Q: How does a binder hold a site that combines an exposed strand edge, which needs backbone hydrogen bonds, with a helix running from greasy to charged? The target is an ATP-binding protein from Betaproteobacteria, possibly a single domain of it, and the binder has 88 residues.

Target: MNPPEFERFQGNAQDRGVLFYYAGAFSPPVIAAAADSLKTRLATEDASGPAKRKLFSTFVEMAQNILHYAADTPAADGSPPAPHGAIAVGREDDPGSTGHYWIVCRNPVDQAYVERLACKLDAVRAMSLEQIKQSYREQLRNAEHARTDTISRGAGLGLLTIARDACAPLEYSFTPTTDPSGRTTLFYVKACI

Starting binder: GREELERAYARLRRQLADIERRHPGVRVRYLISDRSVFLEVDIDPDSDSDSDSDSDSDSERARRRREAIFLAILRRVRGYADRVAAVR

The two are predicted to dock like this:
Amino acid sequence: MNPPEFERFQGNAQDRGVLFYYAGAFSPPVIAAAADSLKTRLATEDASGPAKRKLFSTFVEMAQNILHYAADTPAADGSPPAPHGAIAVGREDDPGSTGHYWIVCRNPVDQAYVERLACKLDAVRAMSLEQIKQSYREQLRNAEHARTDTISRGAGLGLLTIARDACAPLEYSFTPTTDPSGRTTLFYVKACI
Amino acid sequence: GREELERAYARLRRQLADIERRHPGVRVRYLISDRSVFLEVDIDPDSDSDSDSDSDSDSERARRRREAIFLAILRRVRGYADRVAAVR
Repeated sequence: MNPPEFERFQGNAQDRGVLFYYAGAFSPPVIAAAADSLKTRLATEDASGPAKRKLFSTFVEMAQNILHYAADTPAADGSPPAPHGAIAVGREDDPGSTGHYWIVCRNPVDQAYVERLACKLDAVRAMSLEQIKQSYREQLRNAEHARTDTISRGAGLGLLTIARDACAPLEYSFTPTTDPSGRTTLFYVKACI
Repeated sequence: GREELERAYARLRRQLADIERRHPGVRVRYLISDRSVFLEVDIDPDSDSDSDSDSDSDSERARRRREAIFLAILRRVRGYADRVAAVR
């Protein structure tokens, strides 16, 4: 993105109430550092303590989803997988919304994960809050005893945590990348808090 | 207060420009204010490759070097955000 394009993007984002935006590589130490920067930015927000805690925990869960999914996605130039993505936090301006904040993330994912992710998200979107809480408790108990793969286990608990704290069903989509191989797609998820 | 924030921001700009100078292939785009933090970091993977990167240890070393650059950038951004929070 050239400098004039970047400045135009930033101007539009500020008009839409964006508080924090990070695009780049993700790793556990990078996620921790980005989360610390978000926490500092939220210290000057007028939001309640519980709302700030939900924003922080949701940010961490979404960032960990980027790490988990992108770690299995090969780079287009054949280099080792590089977890990359974008995550943003903003203030909701829509007066019809029940939430005051939103968090979005966008990252490439392996096409092979799309059906599984969509199924998990559709199932969670269909749950009531009580069903989400029940499912979280059951999955936490099973994860303590089960020896499933880490990506599948982590993604399930993380999505339930995000959905539990959200004020509306999660929004998601998959859109084609410019990758001509078709091995990746862009995954987008949004939570209202 | 305000003059201190302006000096701190000027220092941040110099520090981030220094990182870009020391690491060809790194691009940092940012706009940081009392209202928002925008940060985009791109690293060209070819810019920090060793001459032969066939082994897993060489690939892991390259990843750690790139990670250290991201962490250095985020620490500088966090440092400025701390100053903004302190002034309010």

A: The binder pairs its second strand, through V37, L39 and V41, with target L19, Y21 and A23, and lays its second helix along the target's helix. These binders have not been made or assayed, so all structures and outcomes are computed. Each variant is compared with the reference, the best design so far.

Q: What comes of S36D with F70M?

A: It comes out behind in the prediction. Loop residue 36 keeps its hydrogen bond to target Q14 but leaves L19. On the second helix, methionine touches target Y22, whereas phenylalanine covers G24 and A25. Either loss of packing could be responsible.

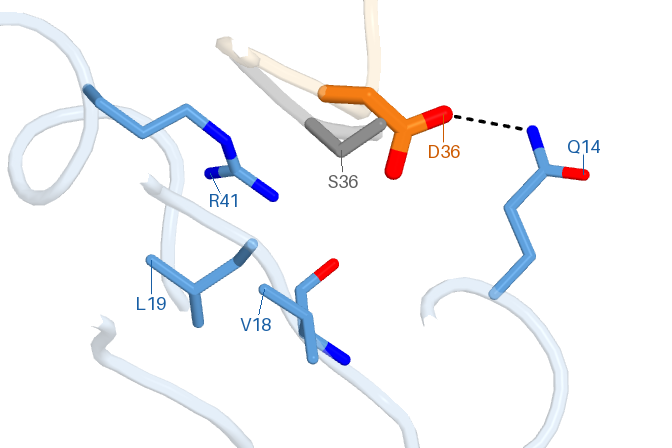
Binder S36D near target Q14, L19 and R41, with the old side chain gray, the new orange and target residues blue. Here and below, any dashes link polar atoms that lie close in one sampled model; the text goes by what most predictions agree on, which may be fewer bonds.

Q: And E67I with R88L?

A: That variant falls far behind, with no reliable placement on the target. In the reference, helix residue E67 hydrogen-bonds to target S27, which an isoleucine side chain cannot do. Terminal R88 has no stable contact, so suspicion leans toward E67I.

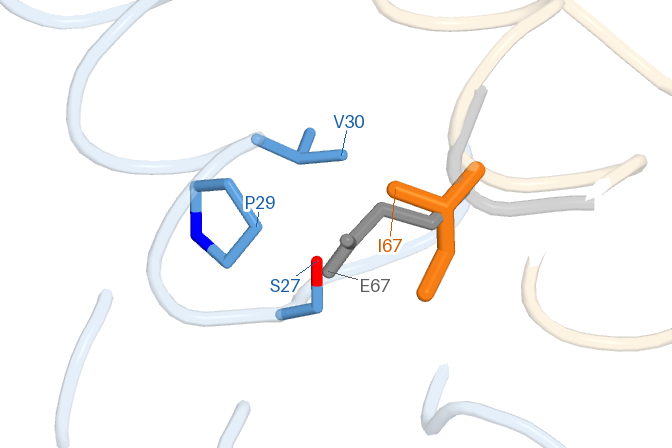
Binder E67I beside target S27, P29 and V30.

Q: How about R35H and L74F?

A: The prediction puts it behind. Loop residue 35 keeps its backbone hydrogen bond to target R41. Helix residue L74 nestles among target Y22, V30, A33 and A34, and phenylalanine loses V30, perhaps fitting less well. Binder D82 also loses its bond to target T40.

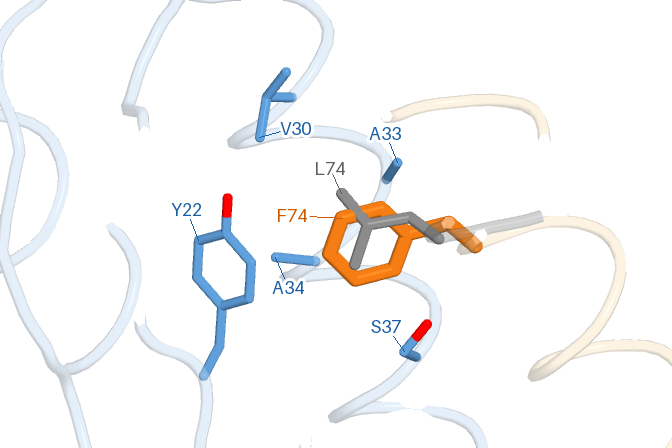
Binder L74F among target Y22, V30, A33 and A34.

Q: What about R29L with E67Q?

A: It comes out far behind, and its docking is uncertain. Leucine cannot reproduce the hydrogen bond from R29, on the first strand, to the backbone of target M1. Glutamine removes the charge facing target S27. Their effects cannot be separated.

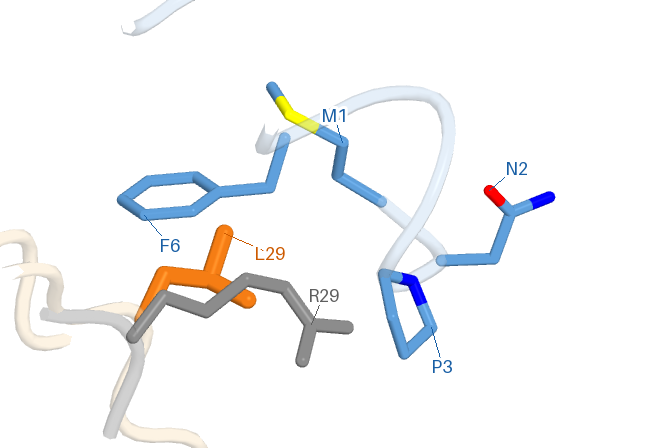
Binder R29L near target M1 and F6.

Q: Where do E40Y and L74A land?

A: Far behind in the prediction, without a dependable complex. Alanine gives up most of L74's hydrophobic bulk, while tyrosine puts a large ring where strand residue E40 meets target A23. A cavity and crowding are both plausible.

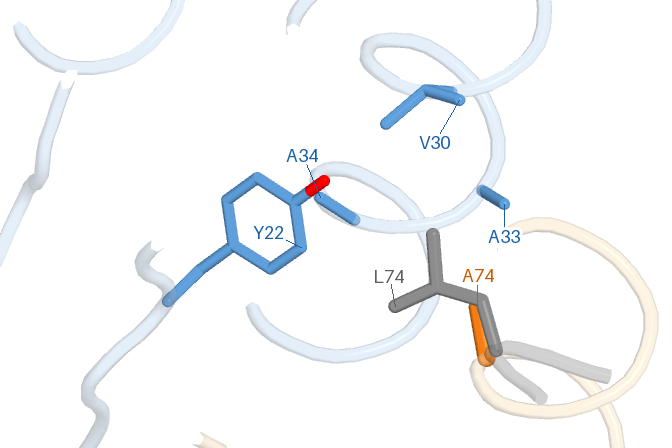
Binder L74A facing target Y22, V30, A33 and A34.

Q: What do Y30M and D34V do?

A: They leave the design far behind, its placement unresolved. Y30, on the first strand, only grazes target F6 and Q10, as loop residue D34 does target R41. These faint contacts do not explain the result.

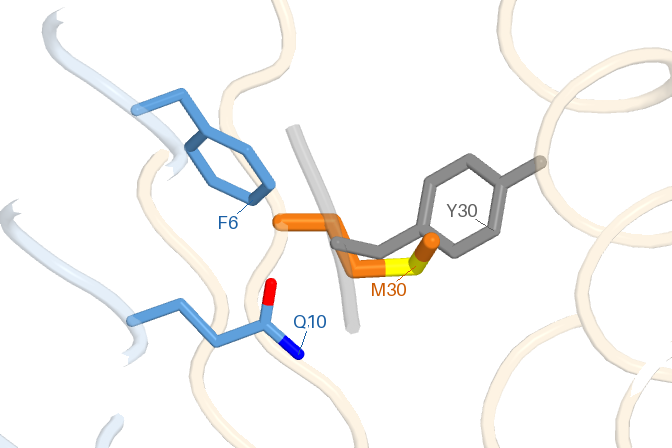
Binder Y30M near target F6 and Q10.

Q: And E40L with R88Y?

A: This also comes out far behind, with no trustworthy arrangement. Since R88 has no lasting partner in the reference, replacing the glutamate beside target A23 seems the likelier cause, though the chemical reason is unclear.

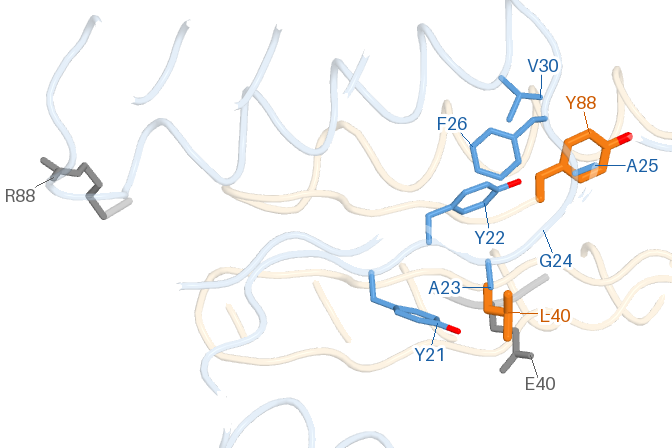
The E40L, R88Y variant laid onto the reference pose, with target Y21 through F26 and V30.

Q: How does L31Y with L71I fare?

A: It comes out ahead in the prediction and becomes the reference. On the first strand, residue 31 moves from target Q10 to Q14. On the helix, isoleucine keeps target P29 and V30 and adds A33. Binder S36 gains a hydrogen bond to the backbone of target V18, while R29 lets go of target M1 and F6. Either swap could supply the gain.

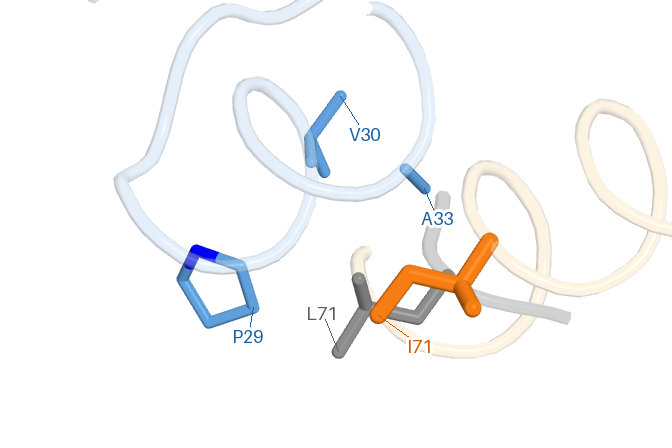
Binder L71I against target P29, V30 and A33.

Q: What happens with I71L and R78Y?

A: This variant moves ahead, and both swaps carry forward. Restored L71 gives up target A33. Helix residue 78 trades arginine's contacts with target D36, S37 and T40 for tyrosine's with F20, A33, A34 and S37. The ring plausibly suits that largely nonpolar patch. The binder also shifts, so that S33 and D34 replace R35 in backbone hydrogen bonding to target R41.

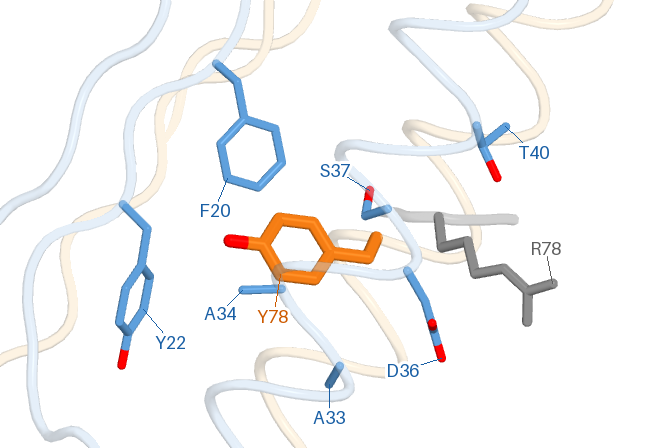
Binder R78Y among target F20, A33, A34, D36, S37 and T40.

Q: And S33E with Y78M?

A: It comes out behind. Methionine keeps target F20 and S37 but misses A33 and A34, suggesting that the ring's breadth matters. However, the binder also shifts, and loop residues 33 and 34 lose their backbone bonds to target R41, which R35 takes up again.

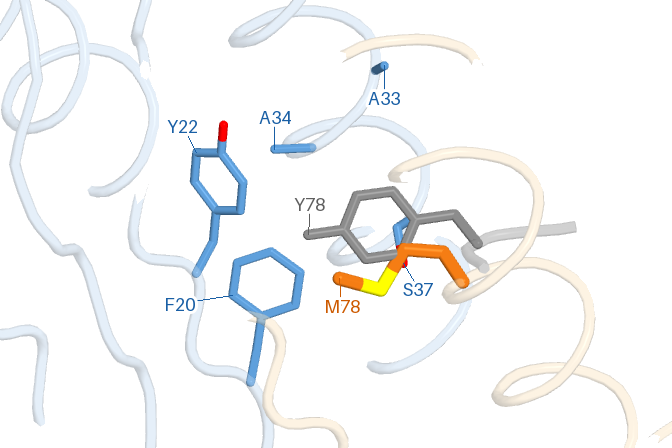
Binder Y78M beside target F20, A33, A34 and S37.

Q: What follows from V37D and R88S?

A: The prediction places it far behind, with no settled binding mode. V37 lies in the paired strand against target F20, where burying a charge is probably costly. In this reference, R88 has a hydrogen bond to target T44 and a salt bridge to E45, so its loss may count too.

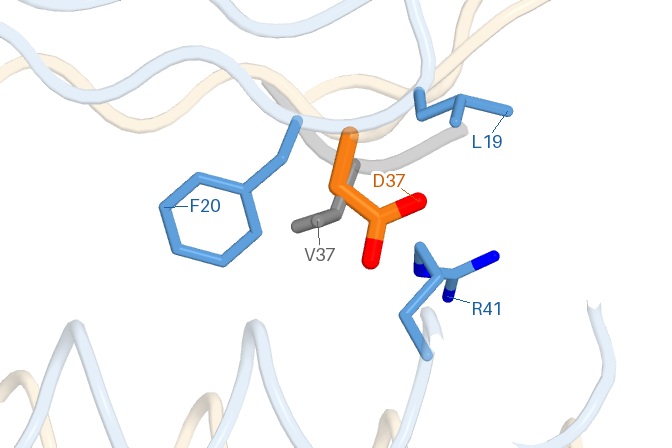
Binder V37D laid onto the reference pose, near target L19, F20 and R41.

Q: How about the loop swaps R35D and P45R?

A: Together they come out behind. D35 forms a salt bridge with target R91, which R35 only brushes, and residue 45 goes from no stable contact to skimming target D77. Binder V37 loses target F20, which may outweigh the new charge pair.

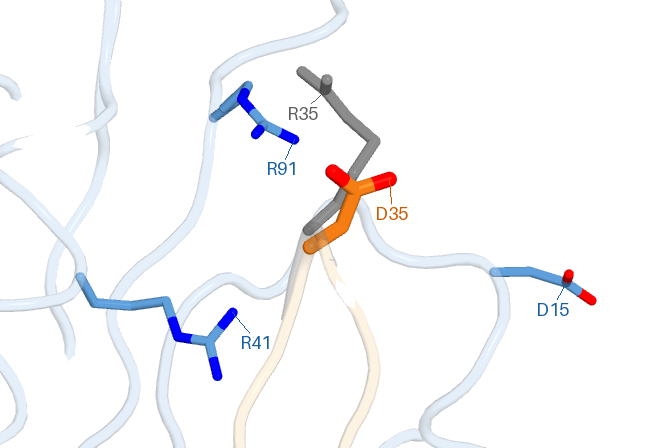
Binder R35D near target D15, R41 and R91.

Q: What about Y78L with D82Y?

A: That pair of helix swaps ends up far behind. Leucine retains only target S37 from tyrosine's patch. Y82 still rests on target T40 but lacks aspartate's hydrogen bond to S37. Both nonpolar coverage and polar anchoring appear to suffer.

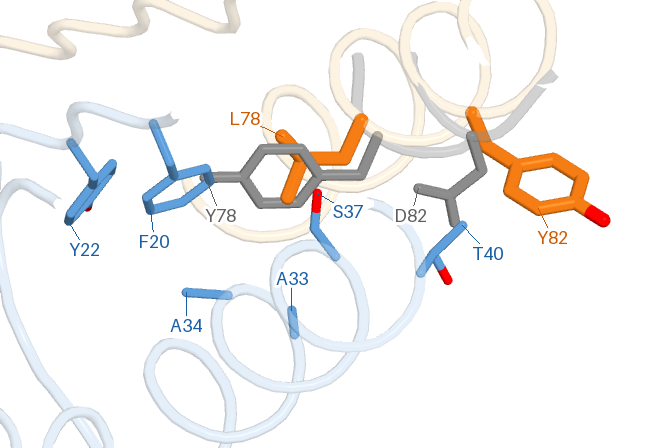
Binder Y78L and D82Y facing target F20, A33, A34, S37 and T40.

Q: And L39I with D82L?

A: It comes out far behind in the prediction. I39 preserves the strand pairing and the contact with target Y22, but L82 loses target S37 and hardly reaches T40. Binder Y78 also leaves target F20. The contacts point toward D82L without clearing L39I.

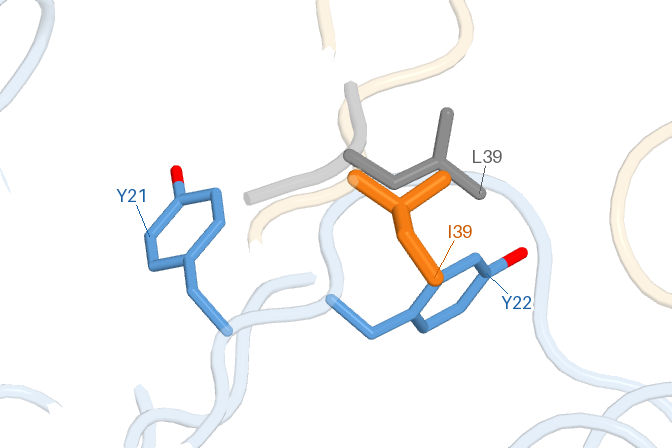
Binder L39I beside target Y21 and Y22.

Q: Where does S36D with E40F stand?

A: Far behind, and the prediction cannot place it securely. In the reference, S36 touches target L19 and E40 touches target A23. The earlier S36D variant stays docked, whereas no variant replacing E40 docks reliably, which casts suspicion on E40F.

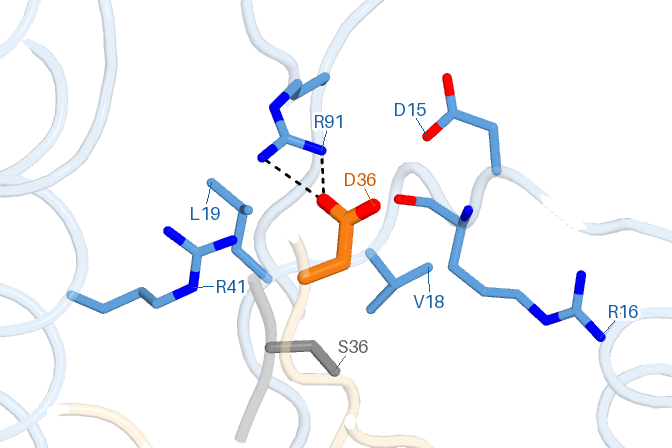
Binder S36D near target V18, L19, R41 and R91.

Q: What do F70N and V87A bring?

A: They come out ahead, giving a new reference. Asparagine exchanges phenylalanine's packing against target G24 and A25 for a hydrogen bond to Y22, whose hydroxyl offers a polar partner. Residue 87, at the helix end, has no persistent contact either way, so the new bond is the likelier explanation.

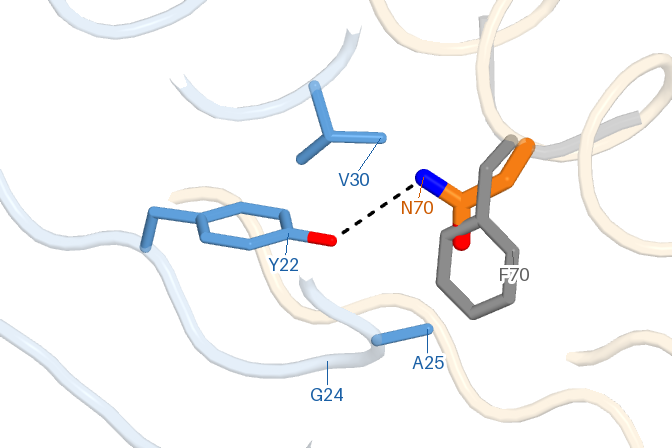
Binder F70N near target Y22, G24 and A25.

Q: And D34T with V41Y?

A: The prediction has it behind. Both positions keep their backbone bonds, and Y41 adds packing against target Y22 and G24 and a hydrogen bond to Y22. Binder N70 loses its own bond to that tyrosine, suggesting competition, and A85 parts from target R41.

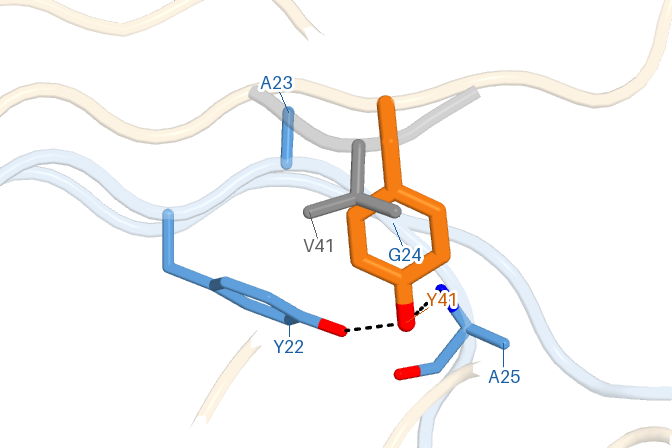
Binder V41Y beside target Y22, A23 and G24.

Q: Which design is best overall?

A: The one carrying L31Y, F70N, R78Y and V87A. It comes out far ahead of the start, with a confidently predicted interface.

Its sequence: GREELERAYARLRRQLADIERRHPGVRVRYYISDRSVFLEVDIDPDSDSDSDSDSDSDSERARRRREAINLAILRRVYGYADRVAAAR

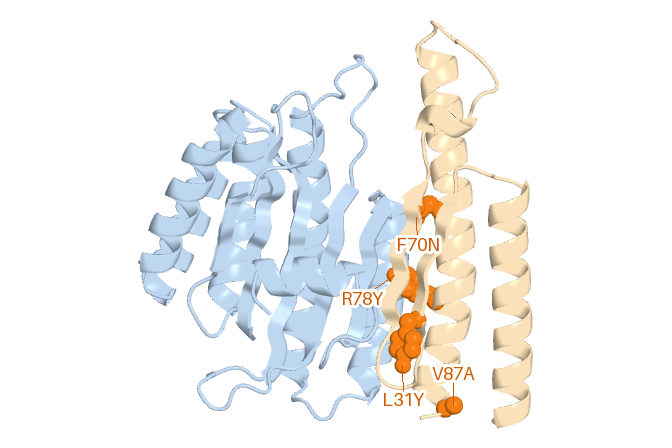
The whole final complex, with the target pale blue, the binder pale orange and side chains that differ from the start as orange spheres.

Q: So what does this target want from a binder?

A: The predictions favor a paired strand with hydrophobic side chains at V37, F38, L39 and V41, glutamate kept at 40, and a neighboring tyrosine at 31 against target A13 and Q14. On the binder's helix, they favor aliphatic residues at 71 and 74 over target V30, and a broad aromatic at 78 reaching target F20. Polar side chains border that core, with E67, N70 and D82 hydrogen-bonding to target S27, Y22 and S37 respectively, while the backbone of the binder's loop holds target R41.

They disfavor charge at 37, aspartate at 36, hydrophobic replacements at 40 or 82, tyrosine at 41, alanine or phenylalanine at 74, and losing the ring at 78. Because the swaps come in pairs, each preference is an inference. Above all, the predictions argue against adding a contact at the expense of the strand's packing or the helix's polar anchors.